The target is a NUDIX hydrolase from Burkholderiales: MPDATRLSCGVILLNERDQLLLAHATGSRWWDLPKGLAEPGESPFDAARRELREETGITLDEHGWADLGRHRYRPRKDLHLFTRRVHTRDVCLQDCVCTTSFRHPRSGRMLPEVDAFCWYDPADVPHRCAKAMTALLQDNGLLARALAASGASVAP

The starting design is an 80-residue minibinder: MEEEEEKKKYKKKFDEIIKTYDKYMKLYVGDFSEEYEEYKEMLEDLKKNLNEDPEVNPERLKEAAELVFELYREVHNDLR

Co-folded model of the target and the binder:
């Protein structure tokens, strides 16, 4: 009997203004980090970058990342997070697109998993994210660790 | 006569929404968070509203359907 704890892998992407990228889950009240389940045989780092690409269209190479580790996110679910800094001149949210979709449970219409993207201040997290994500990022200090690991950016 | 038939359709649609909501609440496995309790309270409010005010209200029906979809997304995201 597998008592499998599921592993999701995701990204705290930071810009030069110390804002994080959040993506709006279609139909939900909440914004979330780009994240998703690791595939069999996939390293957490590869899963995090793949999920970023699939949910936002942002493709980044392997340089400039810090590993924030694996953390309990919900009962029987862990989240492994990586963080990297980008500049907003290099990442245009208007070009972001989610390429994964789900079927609406009543109409059958295909909808994107993610339907909006925004840079948010760390102070916005408790107002935009569900309580489990807020606890991880704010109460457990992972967002502060991400900001420290990436260093303070100098405004261009 | 048209009002009676319209009320029957409305109540049937609303009842179907409540049943679907209850189904998704049962799928919201293993998470006894504040959010789970909020959805449980919303379900009880939907049941109360149907019983106490059966007047046709398309906006209320729309809002109830949106709550069902929101809960579906939370269940789906929790599994993802």
């Amino acid at each position: 009997m597998p008592d499998a704890t599921r592993l999701s892998c995701g990204v705290i992407l930071l810009n030069e203004r110390d804002q994080l990228l959040l993506a709006h889950a279609t139909g939900s009240r909440w914004w979330d980090l780009p994240k998703g389940l690791a595939e069999p045989g996939e390293s957490p780092f590869d899963a995090a970058r793949r999920e970023l690409r699939e949910e936002t269209g942002i493709t980044l190479d392997e340089h400039g990342w810090a590993d924030l580790g694996r953390h309990r996110y919900r009962p029987r679910k862990d989240l492994h997070l990586f963080t990297r800094r980008v500049h907003t001149r290099d990442v245009c949210l208007q070009d972001c697109v989610c390429t994964t979709s789900f079927r609406h449970p009543r109409s059958g219409r295909m909808l994107p998993e993610v339907d909006a993207f925004c840079w948010y201040d760390p102070a916005d997290v408790p107002h935009r994210c569900a309580k489990a994500m807020t606890a991880l990022l704010q109460d457990n200090g992972l967002l502060a660790r991400a900001l420290a690991a990436s260093g303070a950016s100098v405004a261009p | 006569m048209e009002e009676e038939e319209e009320k029957k359709k409305y109540k049937k649609k609303f009842d179907e929404i409540i049943k679907t909501y209850d189904k998704y609440m049962k799928l919201y496995v293993g998470d006894f968070s504040e959010e789970y309790e909020e959805y449980k309270e919303m379900l009880e409010d939907l049941k109360k509203n149907l019983n106490e005010d059966p007047e046709v209200n398309p906006e209320r029906l729309k809002e109830a359907a949106e709550l069902v979809f929101e809960l579906y997304r939370e269940v789906h995201n929790d599994l993802r």

The site combines a nonpolar patch around target F102, H104 and P105, a loop from T26 to R29, acidic D32 and E113, and basic residues including K35, R74, R76 and K77. The starting binder meets it mainly through helix 3. All structures and binding outcomes here are computed, not measured. Each trial modifies the incumbent, the best design so far, and is judged against it.

Problem: Can you explain how R80H affects recognition of the target?

Solution: Predicted recognition suffers. The binder's terminal arginine forms salt bridges with target E55 and E113. Histidine, shorter and mostly neutral, keeps neither and makes only a backbone hydrogen bond to target L37, so lost charge pairing is the likely cost.

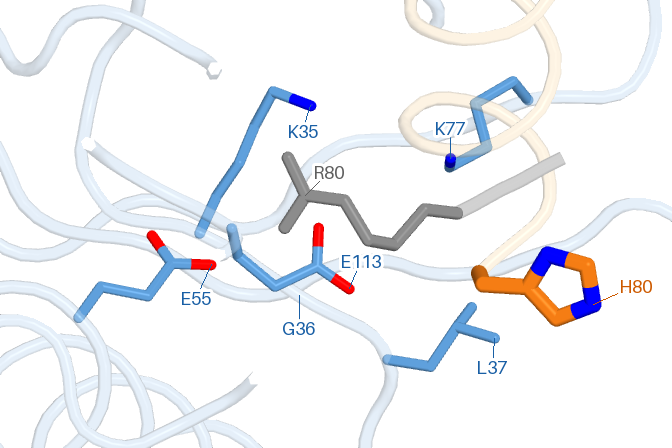
R80H is shown near target K35, L37, E55 and E113, with the old side chain gray, the new one orange and target residues blue. These views use one predicted model apiece and draw its polar contacts as dashes; the text goes by what most predictions agree on, which may be fewer bonds.

Problem: Rate Y28E/N77H: helps, hurts, or neutral?

Solution: It helps, by prediction, and both replacements join the incumbent. On helix 3, H77 keeps the asparagine's contact with target A25 and adds packing and hydrogen bonds to target D32 and E113. Binder position 28, on helix 1, has no lasting contact either way, so histidine is the likelier contributor, though it is not tested alone.

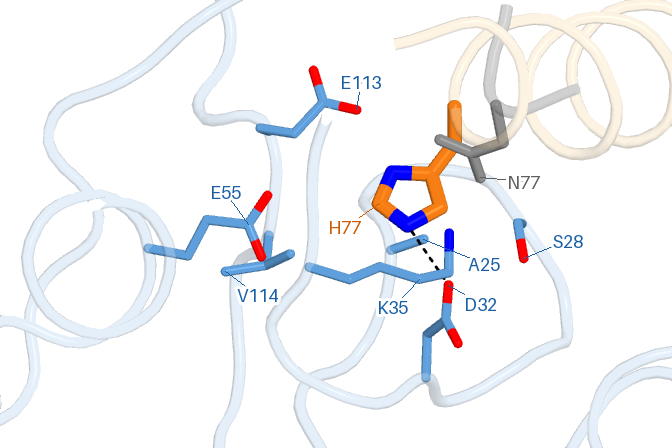
N77H is shown with target A25, D32 and E113.

Problem: Does the Y21R/Y24S variant hold the target more tightly?

Solution: Seemingly not; its modelled grip loosens greatly. Both helix 1 tyrosines rest against target P105, and Y21 also meets target R106. The variant cannot be placed reliably, so lost aromatic packing is only a possible explanation.

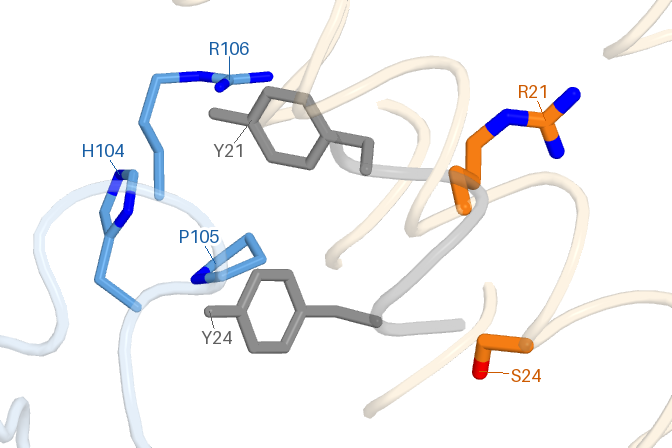
Y21R/Y24S is shown with target H104, P105 and R106.

Problem: Does H76F/H77N/R80Y strengthen binding?

Solution: No, predicted binding gets much weaker. At the binder's C-terminal end, F76 loses the histidine's contact with target F102, N77 gives up the hydrogen bonds to target D32 and E113, and Y80 lies against target L37 with no salt bridge to E113. Any of these losses could contribute.

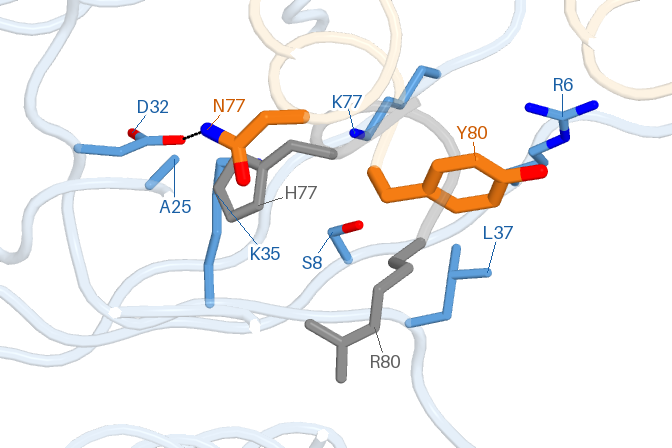
H77N/R80Y is shown with target A25, D32, K35 and L37.

Problem: What happens to affinity when Y24V is introduced?

Solution: Computed affinity falls. The helix 1 tyrosine touches target P105, which valine seems too short to reach. Nearby binder I17 and Y21 also lose their packing against that target loop, and new contacts elsewhere apparently do not compensate.

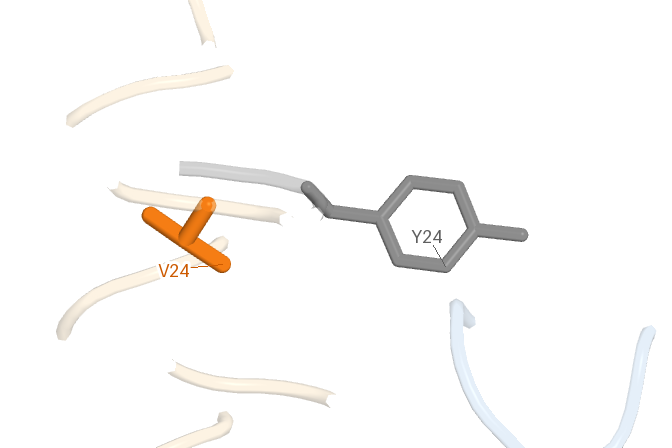
Y24V is shown with the old binder laid onto the new pose and no target residue close enough to draw.

Problem: How does K62D affect recognition of the target?

Solution: Recognition is predicted to suffer. Neither residue at this helix 3 position keeps a target contact. Packing is lost elsewhere, including binder H76 against target F102, while binder D31 gains a salt bridge to target R76. The contacts offer no clear explanation.

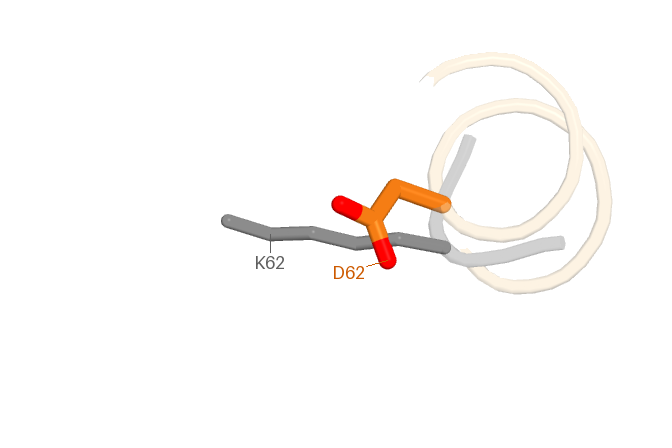
K62D is shown with no target residue close enough to draw.

Problem: Rate F69I: helps, hurts, or neutral?

Solution: It hurts badly in the prediction. From helix 3, F69 nestles among target G27, F102, H104 and P105. With isoleucine, no dependable binding arrangement emerges. This suggests that the patch needs a broad, flat ring, and that being hydrophobic is not enough.

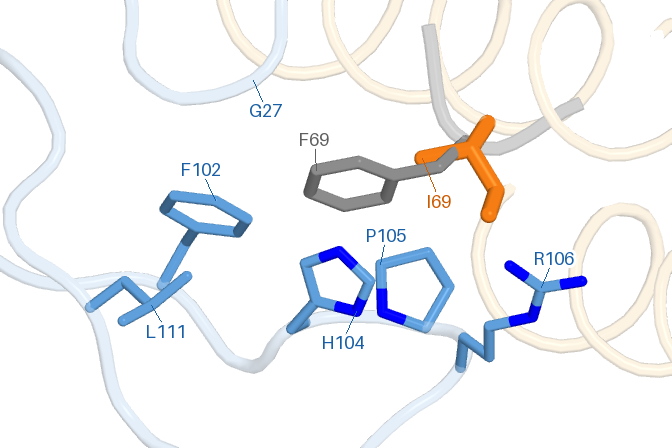
F69I is shown with target G27, F102, H104 and P105.

Problem: Does the E70Y/D78Q variant hold on more tightly?

Solution: Seemingly not; its predicted grip loosens sharply. On helix 3, Y70 touches target G27 where glutamate lay against S28 and R29. Q78 still hydrogen-bonds to target R74 but lacks the aspartate's salt bridges to target K35 and R74. Lost charge is a plausible cause, though the tyrosine may share the blame.

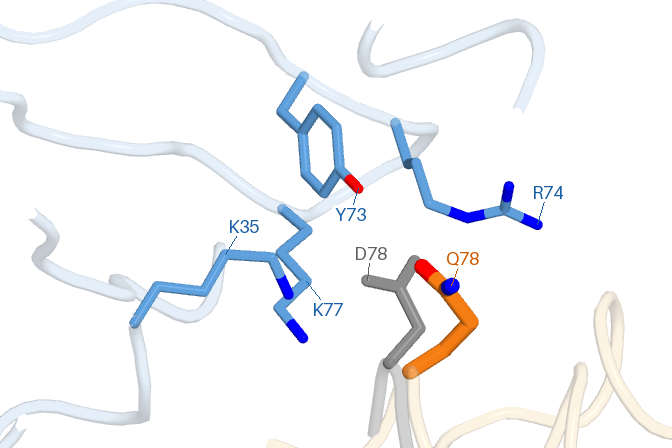
D78Q is shown with target K35, Y73, R74 and K77.

Problem: Does K13D/E34D/E70M strengthen binding?

Solution: Yes, modelled binding strengthens, and all three enter the incumbent. On helix 2, D34 trades packing against target P75 for a salt bridge with target R76. M70 keeps the glutamate's contacts with target S28 and R29, while position 13 on helix 1 has no stable partner before or after. Binder D31 and F32 also engage target R76, and binder T20 takes over from Y21 and Y24 at target P105. No single replacement can be credited.

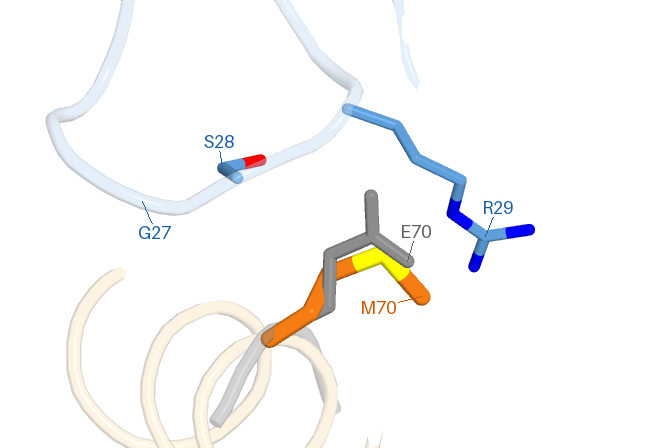
E70M is shown with target G27, S28 and R29.

Problem: What happens to affinity with I17T/F69Y/E74D?

Solution: Predicted affinity falls. T17 on helix 1 adds a hydrogen bond to target R106, but Y69 loses the phenylalanine's contacts with target F102 and P105. On helix 3, D74 keeps the salt bridge to target R29 but loses the hydrogen bond to target W30. The added ring hydroxyl or the shorter acid may fit less well.

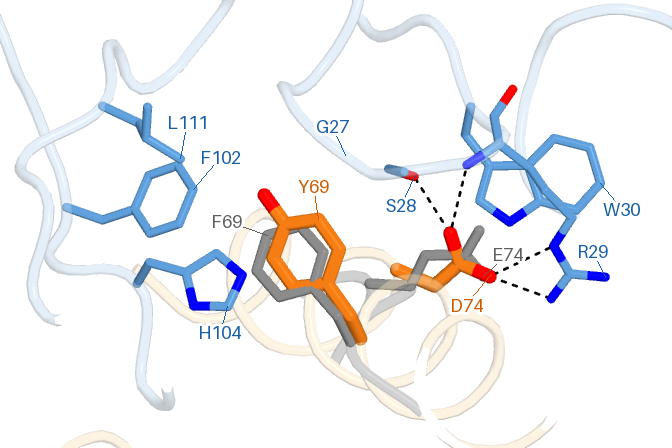
F69Y/E74D is shown with target G27, R29, W30, F102 and H104.

Problem: Can you work out the effect of R73M/E74L on recognition?

Solution: Computed recognition suffers severely. On helix 3, R73 pairs with target E113 and hydrogen-bonds to the target backbone, while E74 bonds to target S28, R29 and W30. Nonpolar side chains cannot supply these interactions, which probably matters, although the variant's placement is too uncertain to inspect.

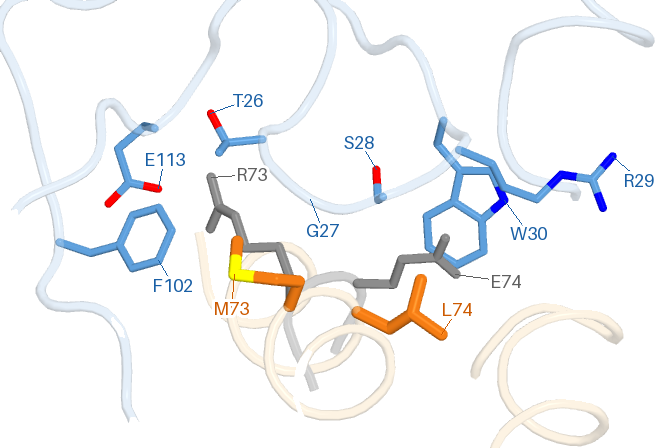
R73M/E74L is shown with target T26, R29, W30 and E113.

Problem: Rate D31W/D78E: helps, hurts, or neutral?

Solution: It is predicted to hurt. In the binder loop before helix 2, W31 leans on target R74 and gives up a backbone hydrogen bond to target R76. Neighbouring binder F32 loses target R6 and R76. E78 adds salt bridges to target K35 and K77, but the disturbed loop may outweigh them.

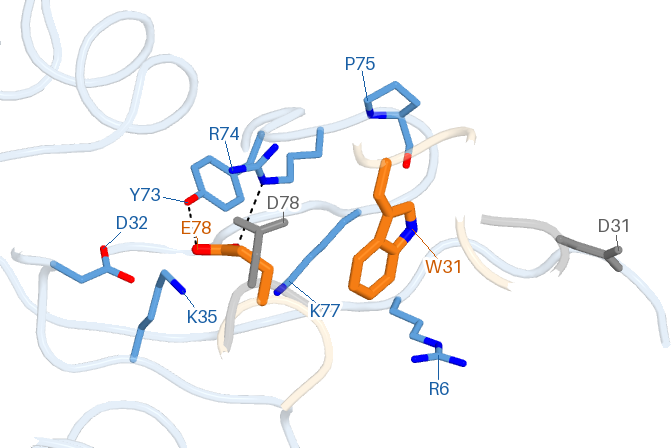
D31W/D78E is shown with target R6, K35, R74 and K77.

Problem: Does the G30D variant hold the target more tightly?

Solution: Seemingly not; its computed grip is far looser. This binder loop glycine has no lasting target contact, whereas aspartate sits near the like charge of target D3. Binder D31 and F32 both let go of target R76. Repulsion, or the loss of a backbone shape that glycine permits, could explain this.

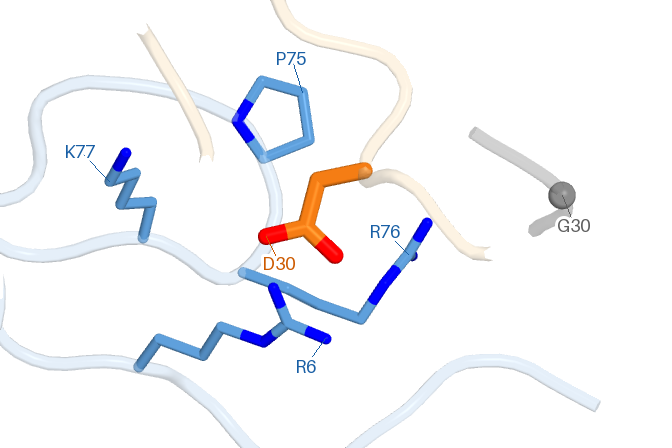
G30D is shown with target R6, P75, R76 and K77, the old binder laid onto the new pose.

Problem: Does M70F/D78S strengthen binding?

Solution: No, binding is expected to be much weaker. F70 touches target S28 and R29 as methionine does, but S78 loses the aspartate's packing and salt bridge with target R74. This again suggests that binder position 78 needs its charge, though again position 70 changes too.

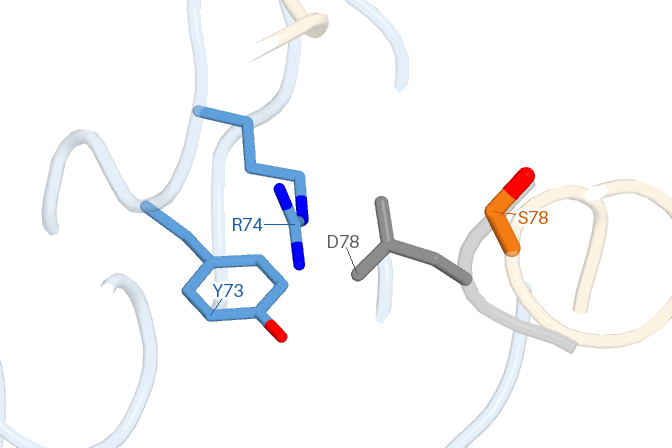
D78S is shown with target Y73 and R74.

Problem: What happens to affinity when N49L/E74D/H76K is introduced?

Solution: Modelled affinity falls. Position 49 on helix 2 makes no stable contact in either form. D74 loses the hydrogen bond to target W30, and K76 exchanges packing against target F102 for a salt bridge to E113. That gain seems not to cover the losses, which include binder D31 and F32 leaving target R76.

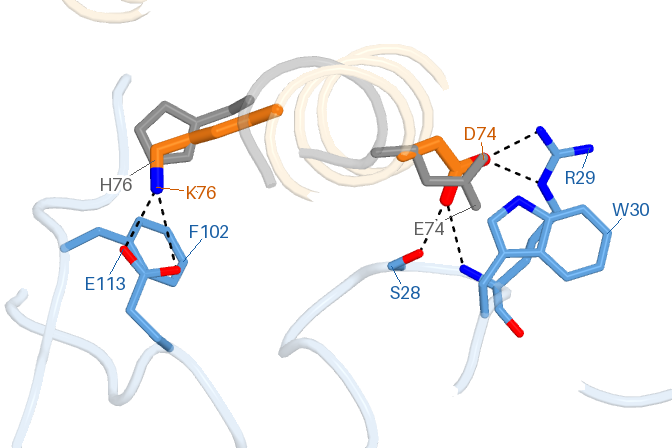
E74D/H76K is shown with target R29, W30, F102 and E113.

Problem: How does F32L/E35R/F69S affect recognition?

Solution: Predicted recognition suffers greatly, and the variant finds no trustworthy placement. In the incumbent's helix 2, F32 lies against target R6 and R76, and E35 pairs with that same R76. Reversing this charge, shrinking F32 or removing the F69 ring could each be costly.

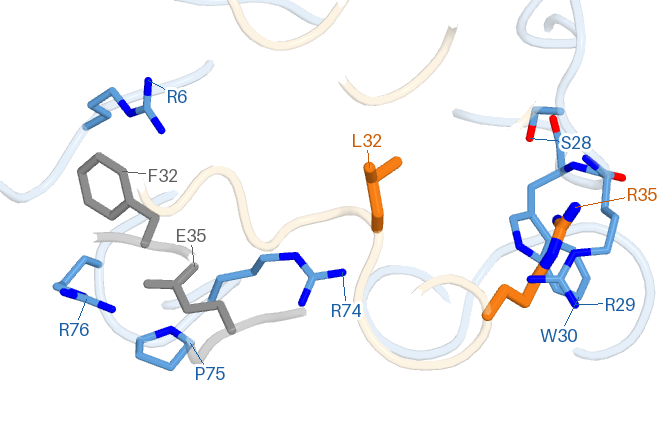
F32L/E35R is shown with target R6, R74, P75 and R76, the variant laid onto the earlier design's pose.

Problem: Rate A65I: helps, hurts, or neutral?

Solution: It helps in the prediction and joins the incumbent. Alanine on helix 3 has no persistent target contact, and isoleucine only grazes target R106, while binder E74 loses a hydrogen bond to target S28. Extra nonpolar bulk may improve local packing, but the contacts hardly explain the gain.

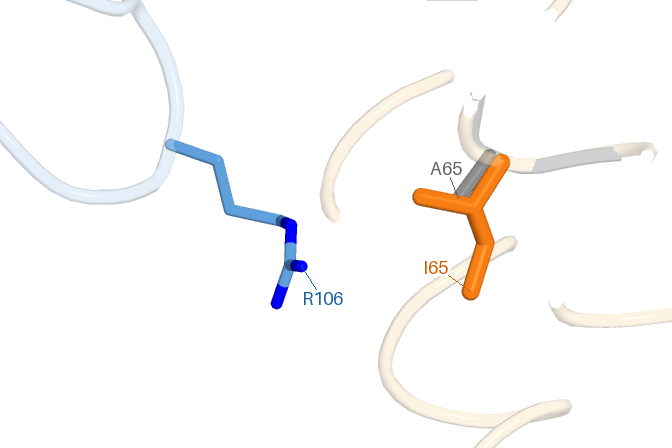
A65I is shown with target R106.

Problem: Does the F32Y/M42V/E74D variant hold on more tightly?

Solution: Seemingly not; its predicted grip loosens a great deal. On helix 2, Y32 loses target R6 and merely brushes R76, while V42 loses the methionine's faint touch on target R29. D74 swaps a hydrogen bond to target W30 for one to S28, and binder D34 loses its salt bridge to target R76. The damage may be shared across both helices.

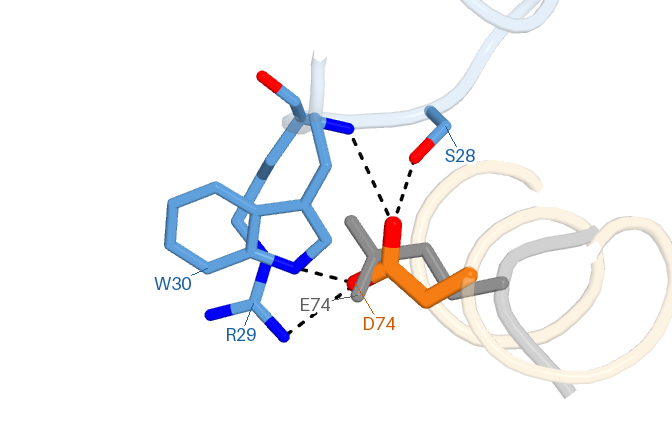
E74D is shown with target S28, R29 and W30.

Problem: Does D13A/D34K/E74N strengthen binding?

Solution: No, computed binding gets far weaker. In the incumbent, binder D13, D34 and E74 form salt bridges with target R106, R76 and R29, respectively. All are lost, although N74 hydrogen-bonds to target S28 and the R29 backbone. Removing acids that face arginines probably accounts for the drop.

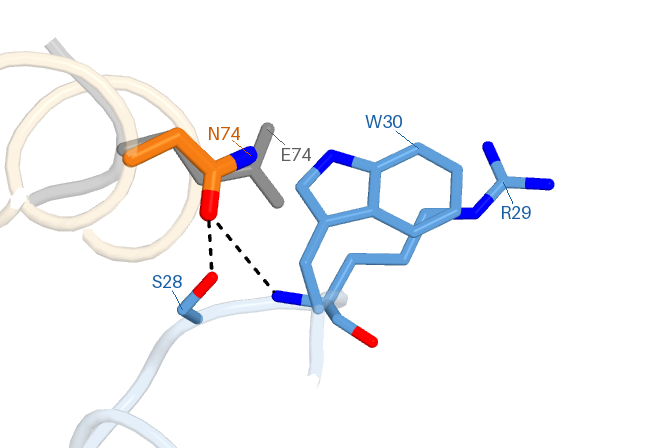
E74N is shown with target S28, R29 and W30.

The best design overall carries K13D/Y28E/E34D/A65I/E70M/N77H. It is predicted to bind far better than the start, with a confidently modelled interface.

Its sequence is: MEEEEEKKKYKKDFDEIIKTYDKYMKLEVGDFSDEYEEYKEMLEDLKKNLNEDPEVNPERLKEAIELVFMLYREVHHDLR

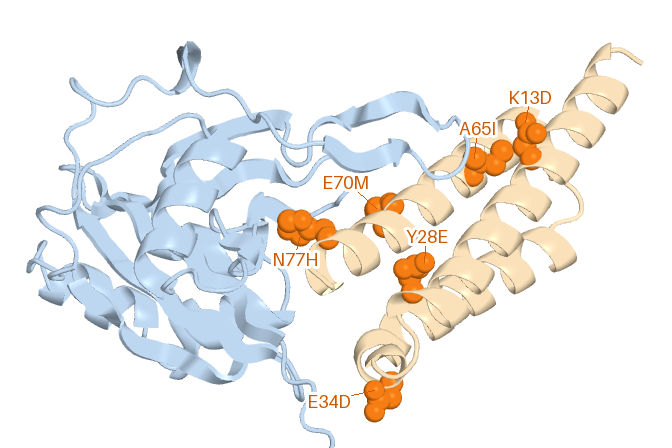
The final complex is shown with the target pale blue, the binder pale orange and side chains that differ from the start as orange spheres.

The predictions favor an interface built on binder helix 3. The clearest preference is phenylalanine at 69, against target G27, F102, H104 and P105. Binder R73 and R80 supply positive charge for target E113, H77 hydrogen-bonds to target D32, and H76 lies against target F102. Binder position 74 appears to suit glutamate, which reaches target R29 and W30, and position 78 an aspartate facing target R74. Isoleucine is favored over alanine at binder 65, and methionine is accepted at 70.

Around this core, the predictions favor acids facing the target's arginines: binder D13 at target R106, and binder D34 and E35 at target R76, supported by the binder's F32 ring and loop G30. They disfavor replacing binder F69, putting aspartate at 30, shortening E74, and neutralizing or reversing the paired charges. Many of these preferences come from combined replacements, so they are less certain than those tested alone at binder positions 30, 65, 69 and 80.